Biochemist: The target is an ArnR1-like winged helix-turn-helix domain-containing protein from unclassified Nitrososphaerota.

Target sequence: MNPRSRTDIAAQILQAASESITRTSAMYNAFVSYDQLKEYLTILTENGLLEYDRQLQTYRTTEKGLMFVRAYHDPEKHLVKMPQ

Starting nanobody, numbered sequentially: QVQLQESGGGLVQAGGSLRLSCAASGGTSSIYAMGWFRQAPGKEREFVAASDLGVGFTYYADSVRGRFTISRDNAKNTVYLEMNSLKPEDTAVYYCAAQSPDSWTLSRREEYDFWGQGTQVTVSS

Predicted complex (target, then binder):
């Protein structure tokens, strides 16, 4: 069994957030520590894959993030690249 | 064995800009991320910025976010740190670092296997 890569963890968070989730739910779904989750949420938000709703305090995967998840699951792709 | 060579350090006045470069050589096909750490006298080495060399994720320490930009040129196995709006507290030796195994985070010093010699950045008032 191979350890999860950064791409694996990113995809897990983006998939879980396809229908808006809280920070606590994202931590549970991705099996990561609080400090690791903070880093990933920051990375995904700043790269436009995830967006934060301040009023609801939830995260939702953007259209760009959904493109990333689709590429990640595509059996004909060997490497996942950042969507434009 | 991977070797990292920093350049671009120097003396600059507050509010100024510098661009650091880090060229990687020797076995570079196994590098999964490159980044920058810094160490001021009497302090521990701290994370500044890093880039994933696969997907292209970038991550910054809060203290530099919005002022520093990390970028890369994969053809040259080189990463750059564009430092703008420099402050005296940015004064430090800046070290380039690289991760050989794919790691969960970009910001943890312990997950970087290769280190450069460091380049001094001094920001005067």

Structural biologist: Structures and outcomes alike are computed from predicted complexes, not measured.

Biochemist: The first mutant changes nanobody valine 55 to isoleucine, serine 103 to threonine and leucine 106 to isoleucine. What happens?

Structural biologist: The modelled interface deteriorates sharply, leaving no reliable pose to inspect. In the parent, CDR2's Val55 rests against target Thr7, Phe68, Val80 and Met82, while CDR3's Ser103 and Leu106 meet target Arg6. Branching near the backbone may strain CDR3.

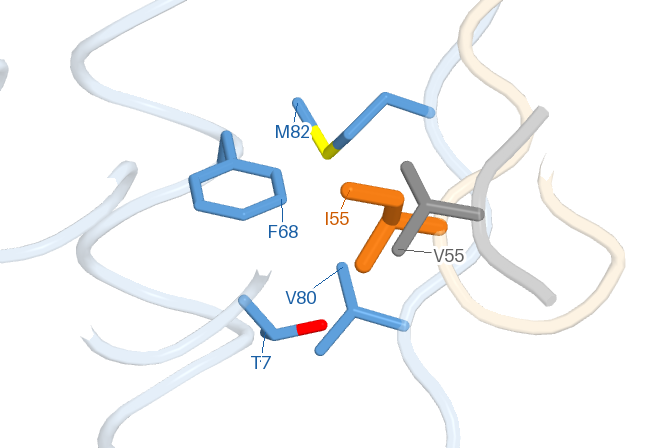
Valine 55 to isoleucine near target Thr7, Phe68 and Met82, with the old side chain gray, the new orange and target residues blue. Throughout, dashed lines are the polar contacts of just the one model drawn; the text goes by what most predictions agree on, which may be fewer bonds.

Biochemist: What about alanine 33 to valine, threonine 58 to valine and aspartate 102 to glutamate?

Structural biologist: The modelled interface deteriorates badly. These nanobody positions make little or no contact in the parent, so contacts don't explain it.

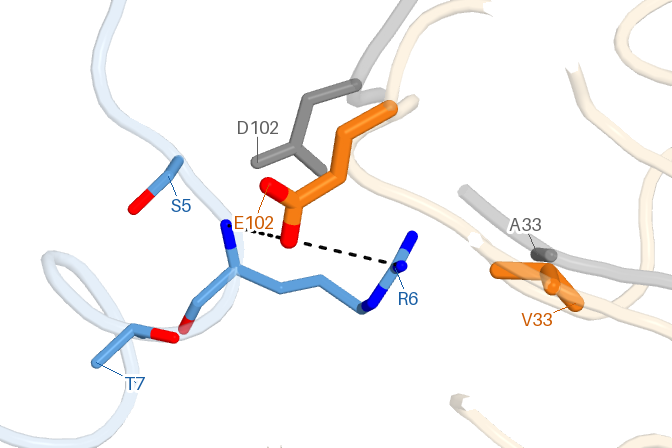
Aspartate 102 to glutamate and alanine 33 to valine, near target Ser5, Arg6 and Thr7.

Biochemist: Alanine 33 to glutamate, tryptophan 104 to leucine and leucine 106 to valine?

Structural biologist: Another steep deterioration, with no dependable placement. Nanobody Trp104 lies against target Arg4, Ile9, Val32 and Gln36. Shrinking it and Leu106 together may leave gaps.

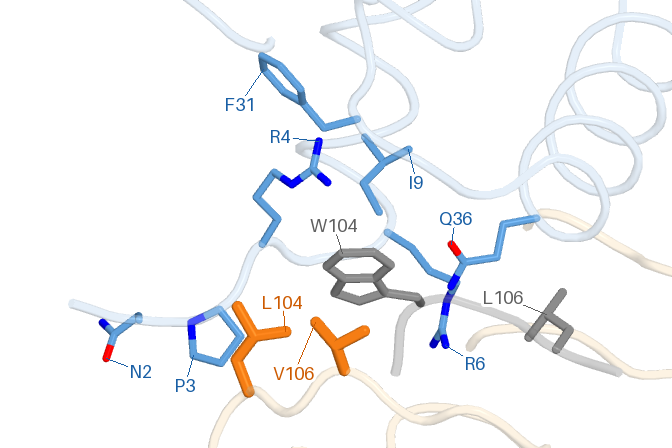
Tryptophan 104 to leucine and leucine 106 to valine, overlaid on the parent's pose near target Arg4, Arg6 and Ile9.

Biochemist: Alanine 33 to glycine, glycine 56 to serine and leucine 106 to glutamine?

Structural biologist: The modelled interface deteriorates greatly. Only Leu106 makes substantial contact, against target Arg6 and through its backbone to target Glu39. Polar glutamine may fit there poorly.

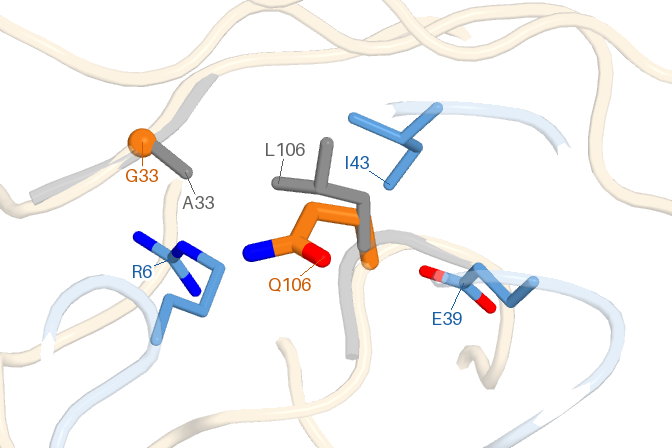
Leucine 106 to glutamine and alanine 33 to glycine, overlaid on the parent's pose near target Arg6 and Glu39.

Biochemist: Glycine 54 to asparagine, valine 55 to isoleucine, serine 103 to glutamate and tryptophan 104 to lysine?

Structural biologist: The modelled interface improves, and this mutant becomes the parent. Asn54 reaches target Leu79. Ile55 loses target Val80 but gains a backbone hydrogen bond with target Met82. Glu103 and Lys104 preserve their predecessors' hydrogen bonds to target Arg6, Arg4 and Tyr40, although lysine covers less surface than tryptophan.

Elsewhere, nanobody Phe57 gains target Leu49, and nanobody Tyr32 loses its bond to target Arg6. A snugger CDR2 may explain the gain, though no edit is isolated. Ile55, also in the first mutant, is evidently tolerable in this company.

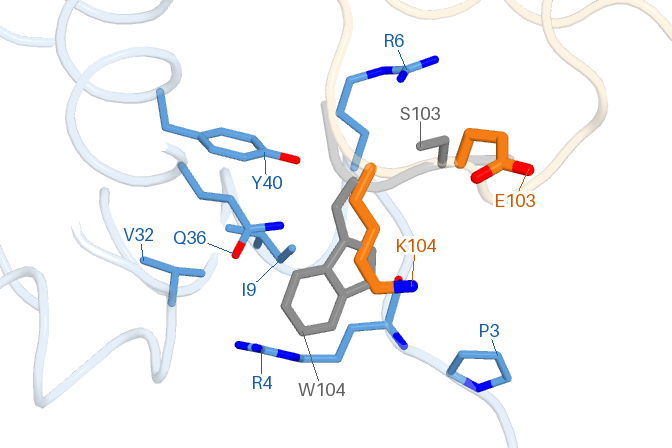
Tryptophan 104 to lysine and serine 103 to glutamate, near target Arg4, Arg6, Ile9 and Tyr40.

Biochemist: Tyrosine 59 to phenylalanine, leucine 106 to glycine and serine 107 to isoleucine?

Structural biologist: A severe deterioration of the modelled interface follows. All three parent residues contact target Glu39. Isoleucine cannot supply Ser107's side-chain hydrogen bond, and glycine removes Leu106's bulk.

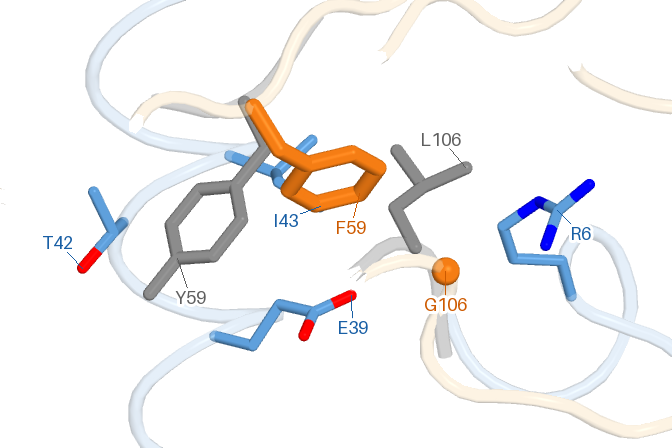
Tyrosine 59 to phenylalanine and leucine 106 to glycine, overlaid on the parent's pose near target Glu39 and Ile43.

Biochemist: Phenylalanine 57 to tyrosine, tyrosine 59 to histidine and threonine 105 to alanine?

Structural biologist: The modelled interface deteriorates markedly. Phe57 occupies a hydrophobic patch of target Ala10, Ile43, Leu44, Leu49, Phe68 and Met82, where a hydroxyl could be costly to bury. The other edits shrink side chains touching target Glu39.

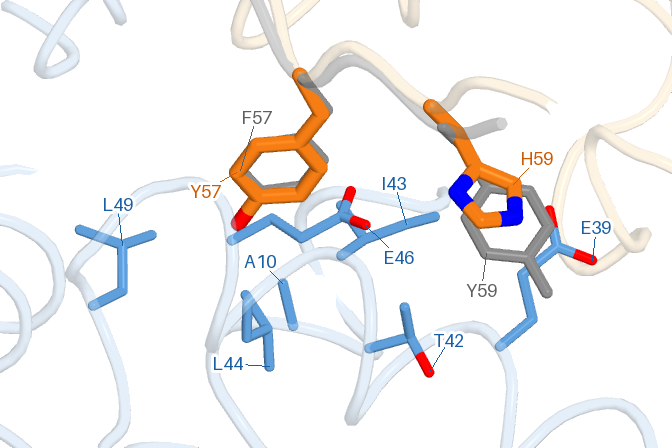
Phenylalanine 57 to tyrosine and tyrosine 59 to histidine, near target Ala10, Glu39 and Ile43.

Biochemist: Tyrosine 32 to phenylalanine, glutamine 99 to histidine and lysine 104 to arginine?

Structural biologist: The modelled interface deteriorates heavily, and the pose becomes uncertain. Gln99 hydrogen-bonds to target Arg6, which histidine's rigid ring may not manage. Arginine could also disturb Lys104's bond to the target's Arg4 backbone.

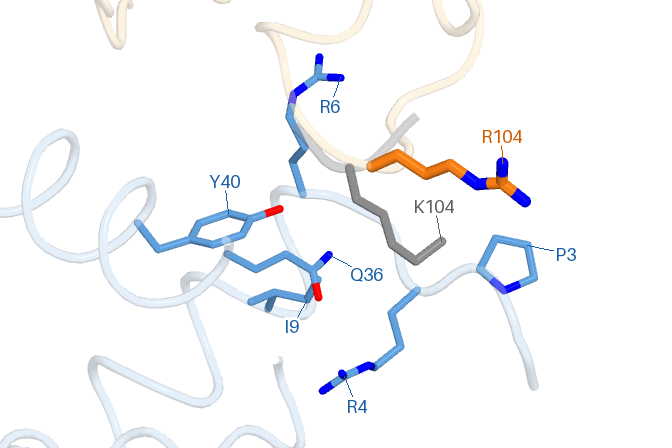
Lysine 104 to arginine, near target Arg4, Ile9 and Tyr40.

Biochemist: Aspartate 52 to glutamine, phenylalanine 57 to isoleucine, threonine 58 to lysine and lysine 104 to glycine?

Structural biologist: This brings a large deterioration. CDR2's Asp52 forms a salt bridge with target Arg6 that neutral glutamine cannot reproduce, and the Phe57 ring and Lys104 side chain disappear too.

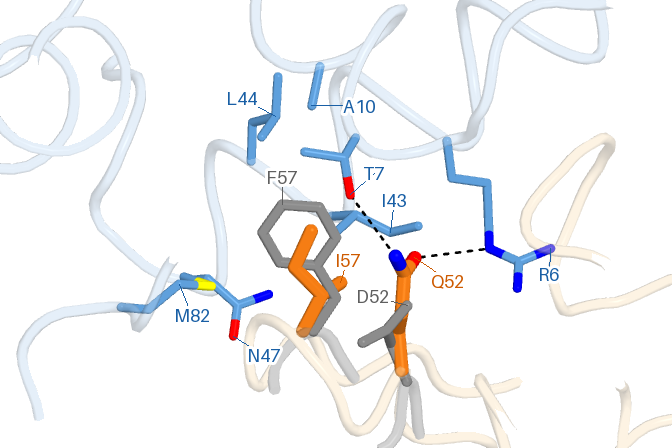
Phenylalanine 57 to isoleucine and aspartate 52 to glutamine, near target Arg6, Ala10 and Ile43.

Biochemist: Threonine 58 to aspartate, leucine 106 to tyrosine and serine 107 to phenylalanine?

Structural biologist: The modelled interface deteriorates drastically. Two aromatic rings may crowd CDR3 against the target, and phenylalanine lacks the hydroxyl Ser107 offers target Glu39.

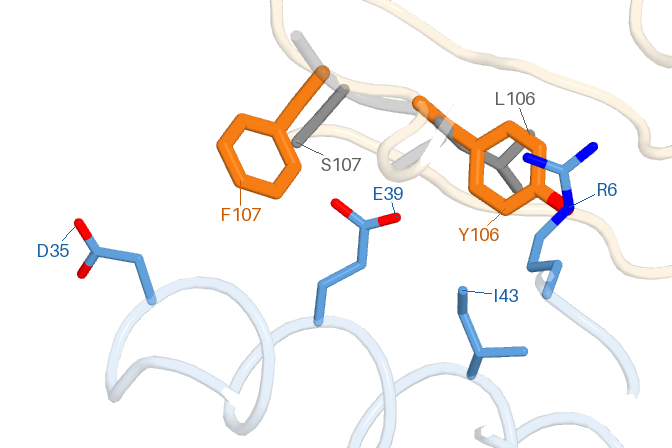
Leucine 106 to tyrosine and serine 107 to phenylalanine, overlaid on the parent's pose near target Arg6 and Glu39.

Biochemist: Aspartate 52 to asparagine, phenylalanine 57 to leucine and serine 107 to threonine?

Structural biologist: Conservative as they look, the modelled interface deteriorates steeply. Asparagine removes the charge facing target Arg6, and leucine probably underfills Phe57's hydrophobic patch.

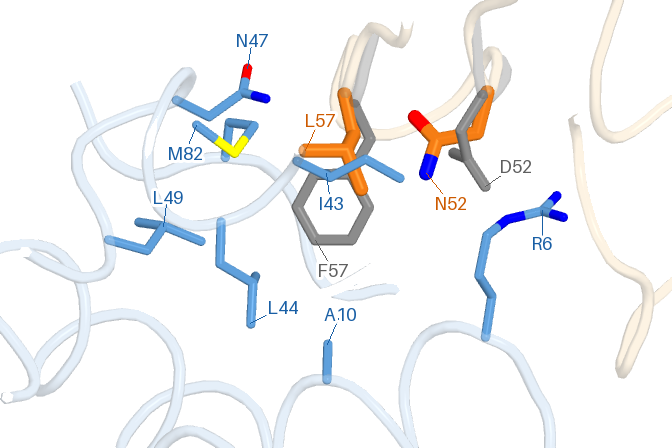
Phenylalanine 57 to leucine and aspartate 52 to asparagine, overlaid on the parent's pose near target Arg6 and Leu44.

Biochemist: Aspartate 52 to serine, isoleucine 55 to leucine and leucine 106 to isoleucine?

Structural biologist: Again the deterioration is large. Serine cannot form the salt bridge to target Arg6, and both swaps between isomers reshape side chains that fit against the target.

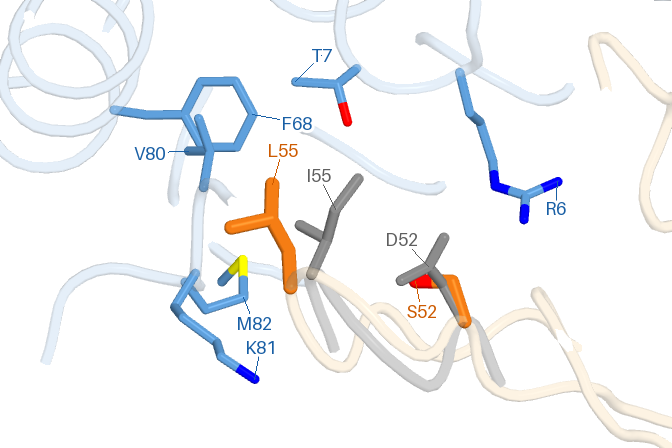
Isoleucine 55 to leucine and aspartate 52 to serine, overlaid on the parent's pose near target Arg6 and Phe68.

Biochemist: Glycine 56 to asparagine, phenylalanine 57 to arginine, threonine 58 to isoleucine and tyrosine 59 to phenylalanine?

Structural biologist: The modelled interface deteriorates severely, with no trustworthy pose. A charge replacing Phe57 among the target's hydrophobic residues is a plausible cause, though rewriting four consecutive positions could also distort CDR2.

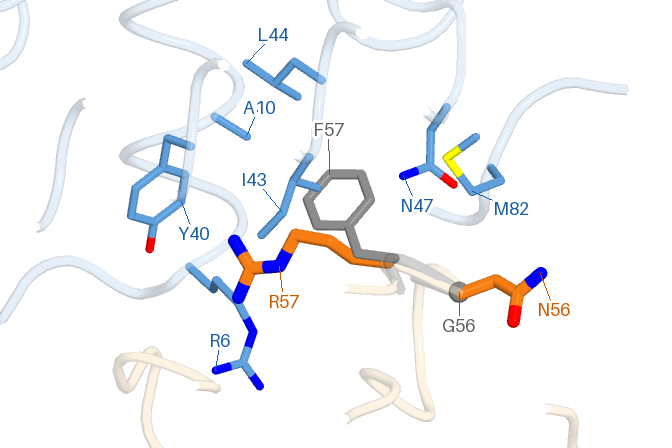
Phenylalanine 57 to arginine and glycine 56 to asparagine, overlaid on the parent's pose near target Ile43 and Met82.

Biochemist: Asparagine 54 to serine, lysine 104 to serine and leucine 106 to proline?

Structural biologist: A major deterioration results. Proline lacks the backbone NH that Leu106 can offer target Glu39, and the serines may fall short of target Leu79 and Ile9.

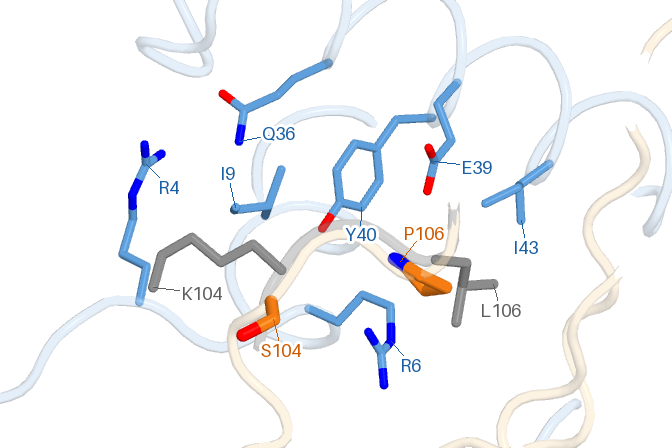
Lysine 104 to serine and leucine 106 to proline, overlaid on the parent's pose near target Ile9 and Glu39.

Biochemist: Aspartate 102 to leucine, threonine 105 to alanine and leucine 106 to asparagine?

Structural biologist: The modelled interface deteriorates sharply. Asp102 has no consistent contact, but Thr105 and Leu106 rest against target Glu39 and Arg6 respectively, and their replacements offer less nonpolar surface.

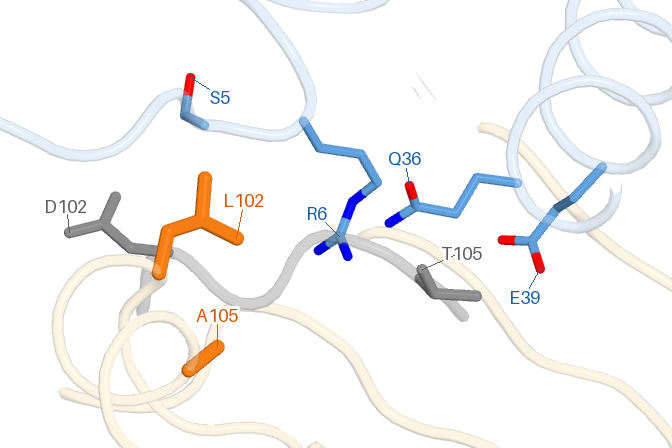
Threonine 105 to alanine and aspartate 102 to leucine, overlaid on the parent's pose near target Ser5 and Glu39.

Biochemist: Aspartate 52 to asparagine and phenylalanine 57 to leucine, now with leucine 106 to alanine?

Structural biologist: The modelled interface deteriorates greatly here too. The recurrence casts suspicion on the shared pair, which removes the salt bridge and the ring, although alanine also sacrifices bulk beside target Arg6.

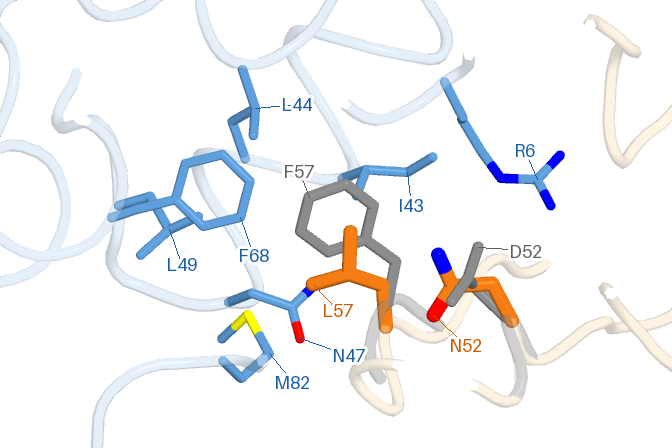
Phenylalanine 57 to leucine and aspartate 52 to asparagine, overlaid on the parent's pose near target Arg6 and Phe68.

Biochemist: Aspartate 52 to glutamate, isoleucine 55 to serine and leucine 106 to arginine?

Structural biologist: The deterioration is severe. Glutamate keeps the charge but may be too long, serine gives up Ile55's hydrophobic surface, and arginine may repel target Arg6.

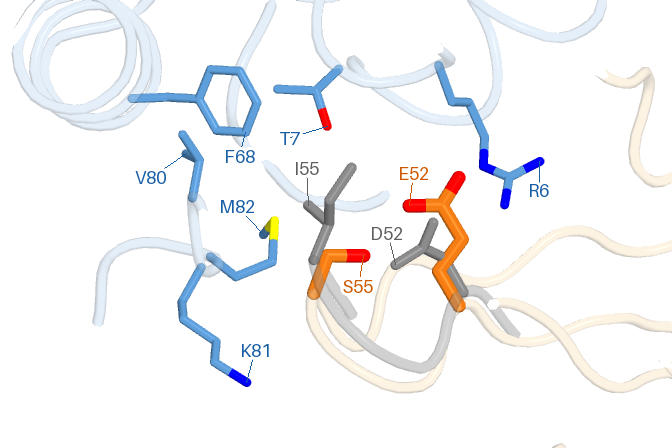
Isoleucine 55 to serine and aspartate 52 to glutamate, overlaid on the parent's pose near target Arg6 and Phe68.

Biochemist: Asparagine 54 to tryptophan, phenylalanine 57 to leucine, threonine 58 to aspartate and aspartate 102 to threonine?

Structural biologist: The modelled interface deteriorates badly. Leucine again replaces the Phe57 ring, this time with Asp52 intact, though tryptophan might also crowd target Leu79.

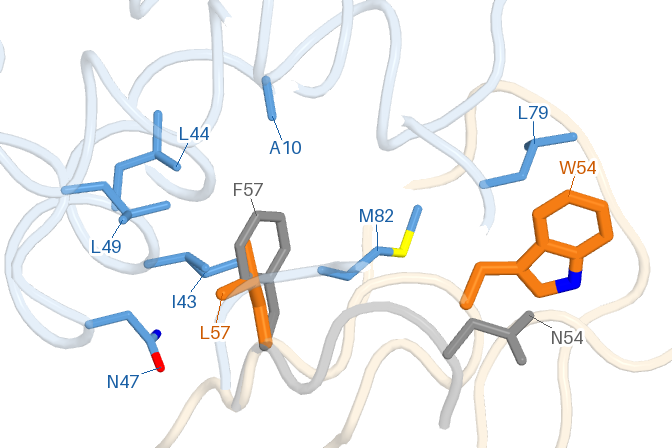
Phenylalanine 57 to leucine and asparagine 54 to tryptophan, near target Ile43, Leu79 and Met82.

Biochemist: Tyrosine 59 to arginine, serine 100 to threonine and glutamate 103 to glycine?

Structural biologist: The modelled interface improves greatly, and all three edits are kept. Tyr59 lay against target Glu39, Thr42 and Ile43. Arg59 retains Thr42 and forms salt bridges with target Glu39 and Glu46, which the phenylalanine and histidine tried earlier are ill-equipped to do. Thr100 makes no consistent contact, and Gly103 only grazes the target, losing the backbone bond to target Arg6.

Nanobody Phe57 and Thr58 gain target Asn47, and nanobody Tyr32 recovers its bond to target Arg6. Some contacts go, including Lys104's with target Ile9 and Leu106's backbone bond to target Glu39. Charge pairing is the likeliest explanation, but Arg59 is never tested alone.

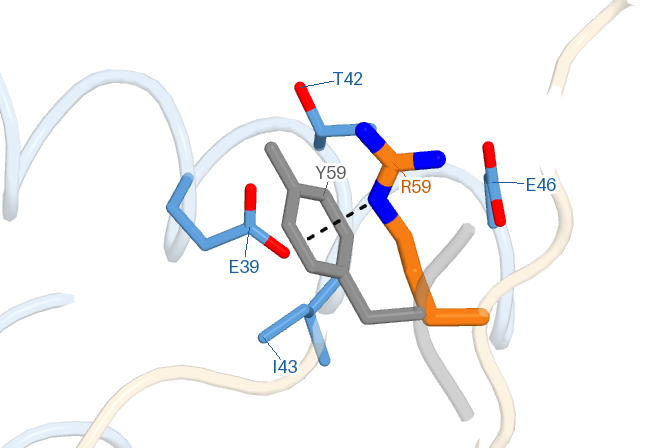
Tyrosine 59 to arginine, near target Glu39, Thr42, Ile43 and Glu46.

Biochemist: Which design is best overall?

Structural biologist: That one, carrying Asn54, Ile55, Arg59, Thr100, Gly103 and Lys104. Its modelled interface improves greatly on the start, though the prediction is only moderately confident.

Final sequence: QVQLQESGGGLVQAGGSLRLSCAASGGTSSIYAMGWFRQAPGKEREFVAASDLNIGFTRYADSVRGRFTISRDNAKNTVYLEMNSLKPEDTAVYYCAAQTPDGKTLSRREEYDFWGQGTQVTVSS

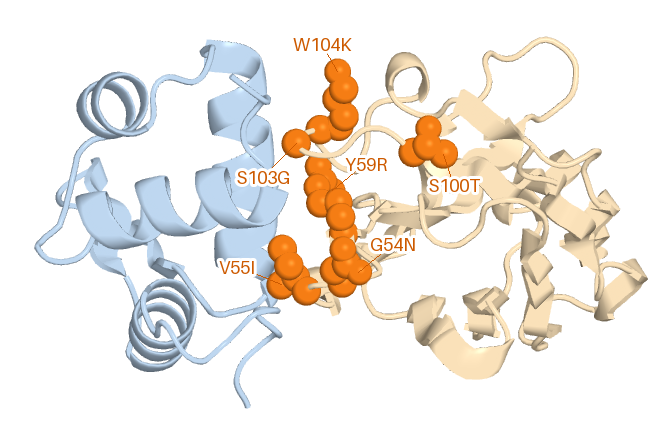
The final complex, with the target pale blue, the nanobody pale orange and side chains differing from the start as orange spheres.

Biochemist: So what does this target want?

Structural biologist: The predictions favor nanobody Asp52 and Gln99 holding target Arg6, with Phe57 and Ile55 covering the hydrophobic surface around target Phe68 and Met82. The target's acidic Glu39 and Glu46 suit nanobody Arg59, supported by Ser107's hydroxyl and the framework's Arg65. Leu106 supplies nonpolar bulk, finally against target Ile43, while position 104 can trade tryptophan for lysine and keep its backbone bond to target Tyr40.

They argue against neutralizing Asp52, replacing Phe57 or Leu106, or putting bulky hydrophobic residues at 107. Every mutant doing so deteriorates greatly, but always with other edits present, so each warning remains an inference.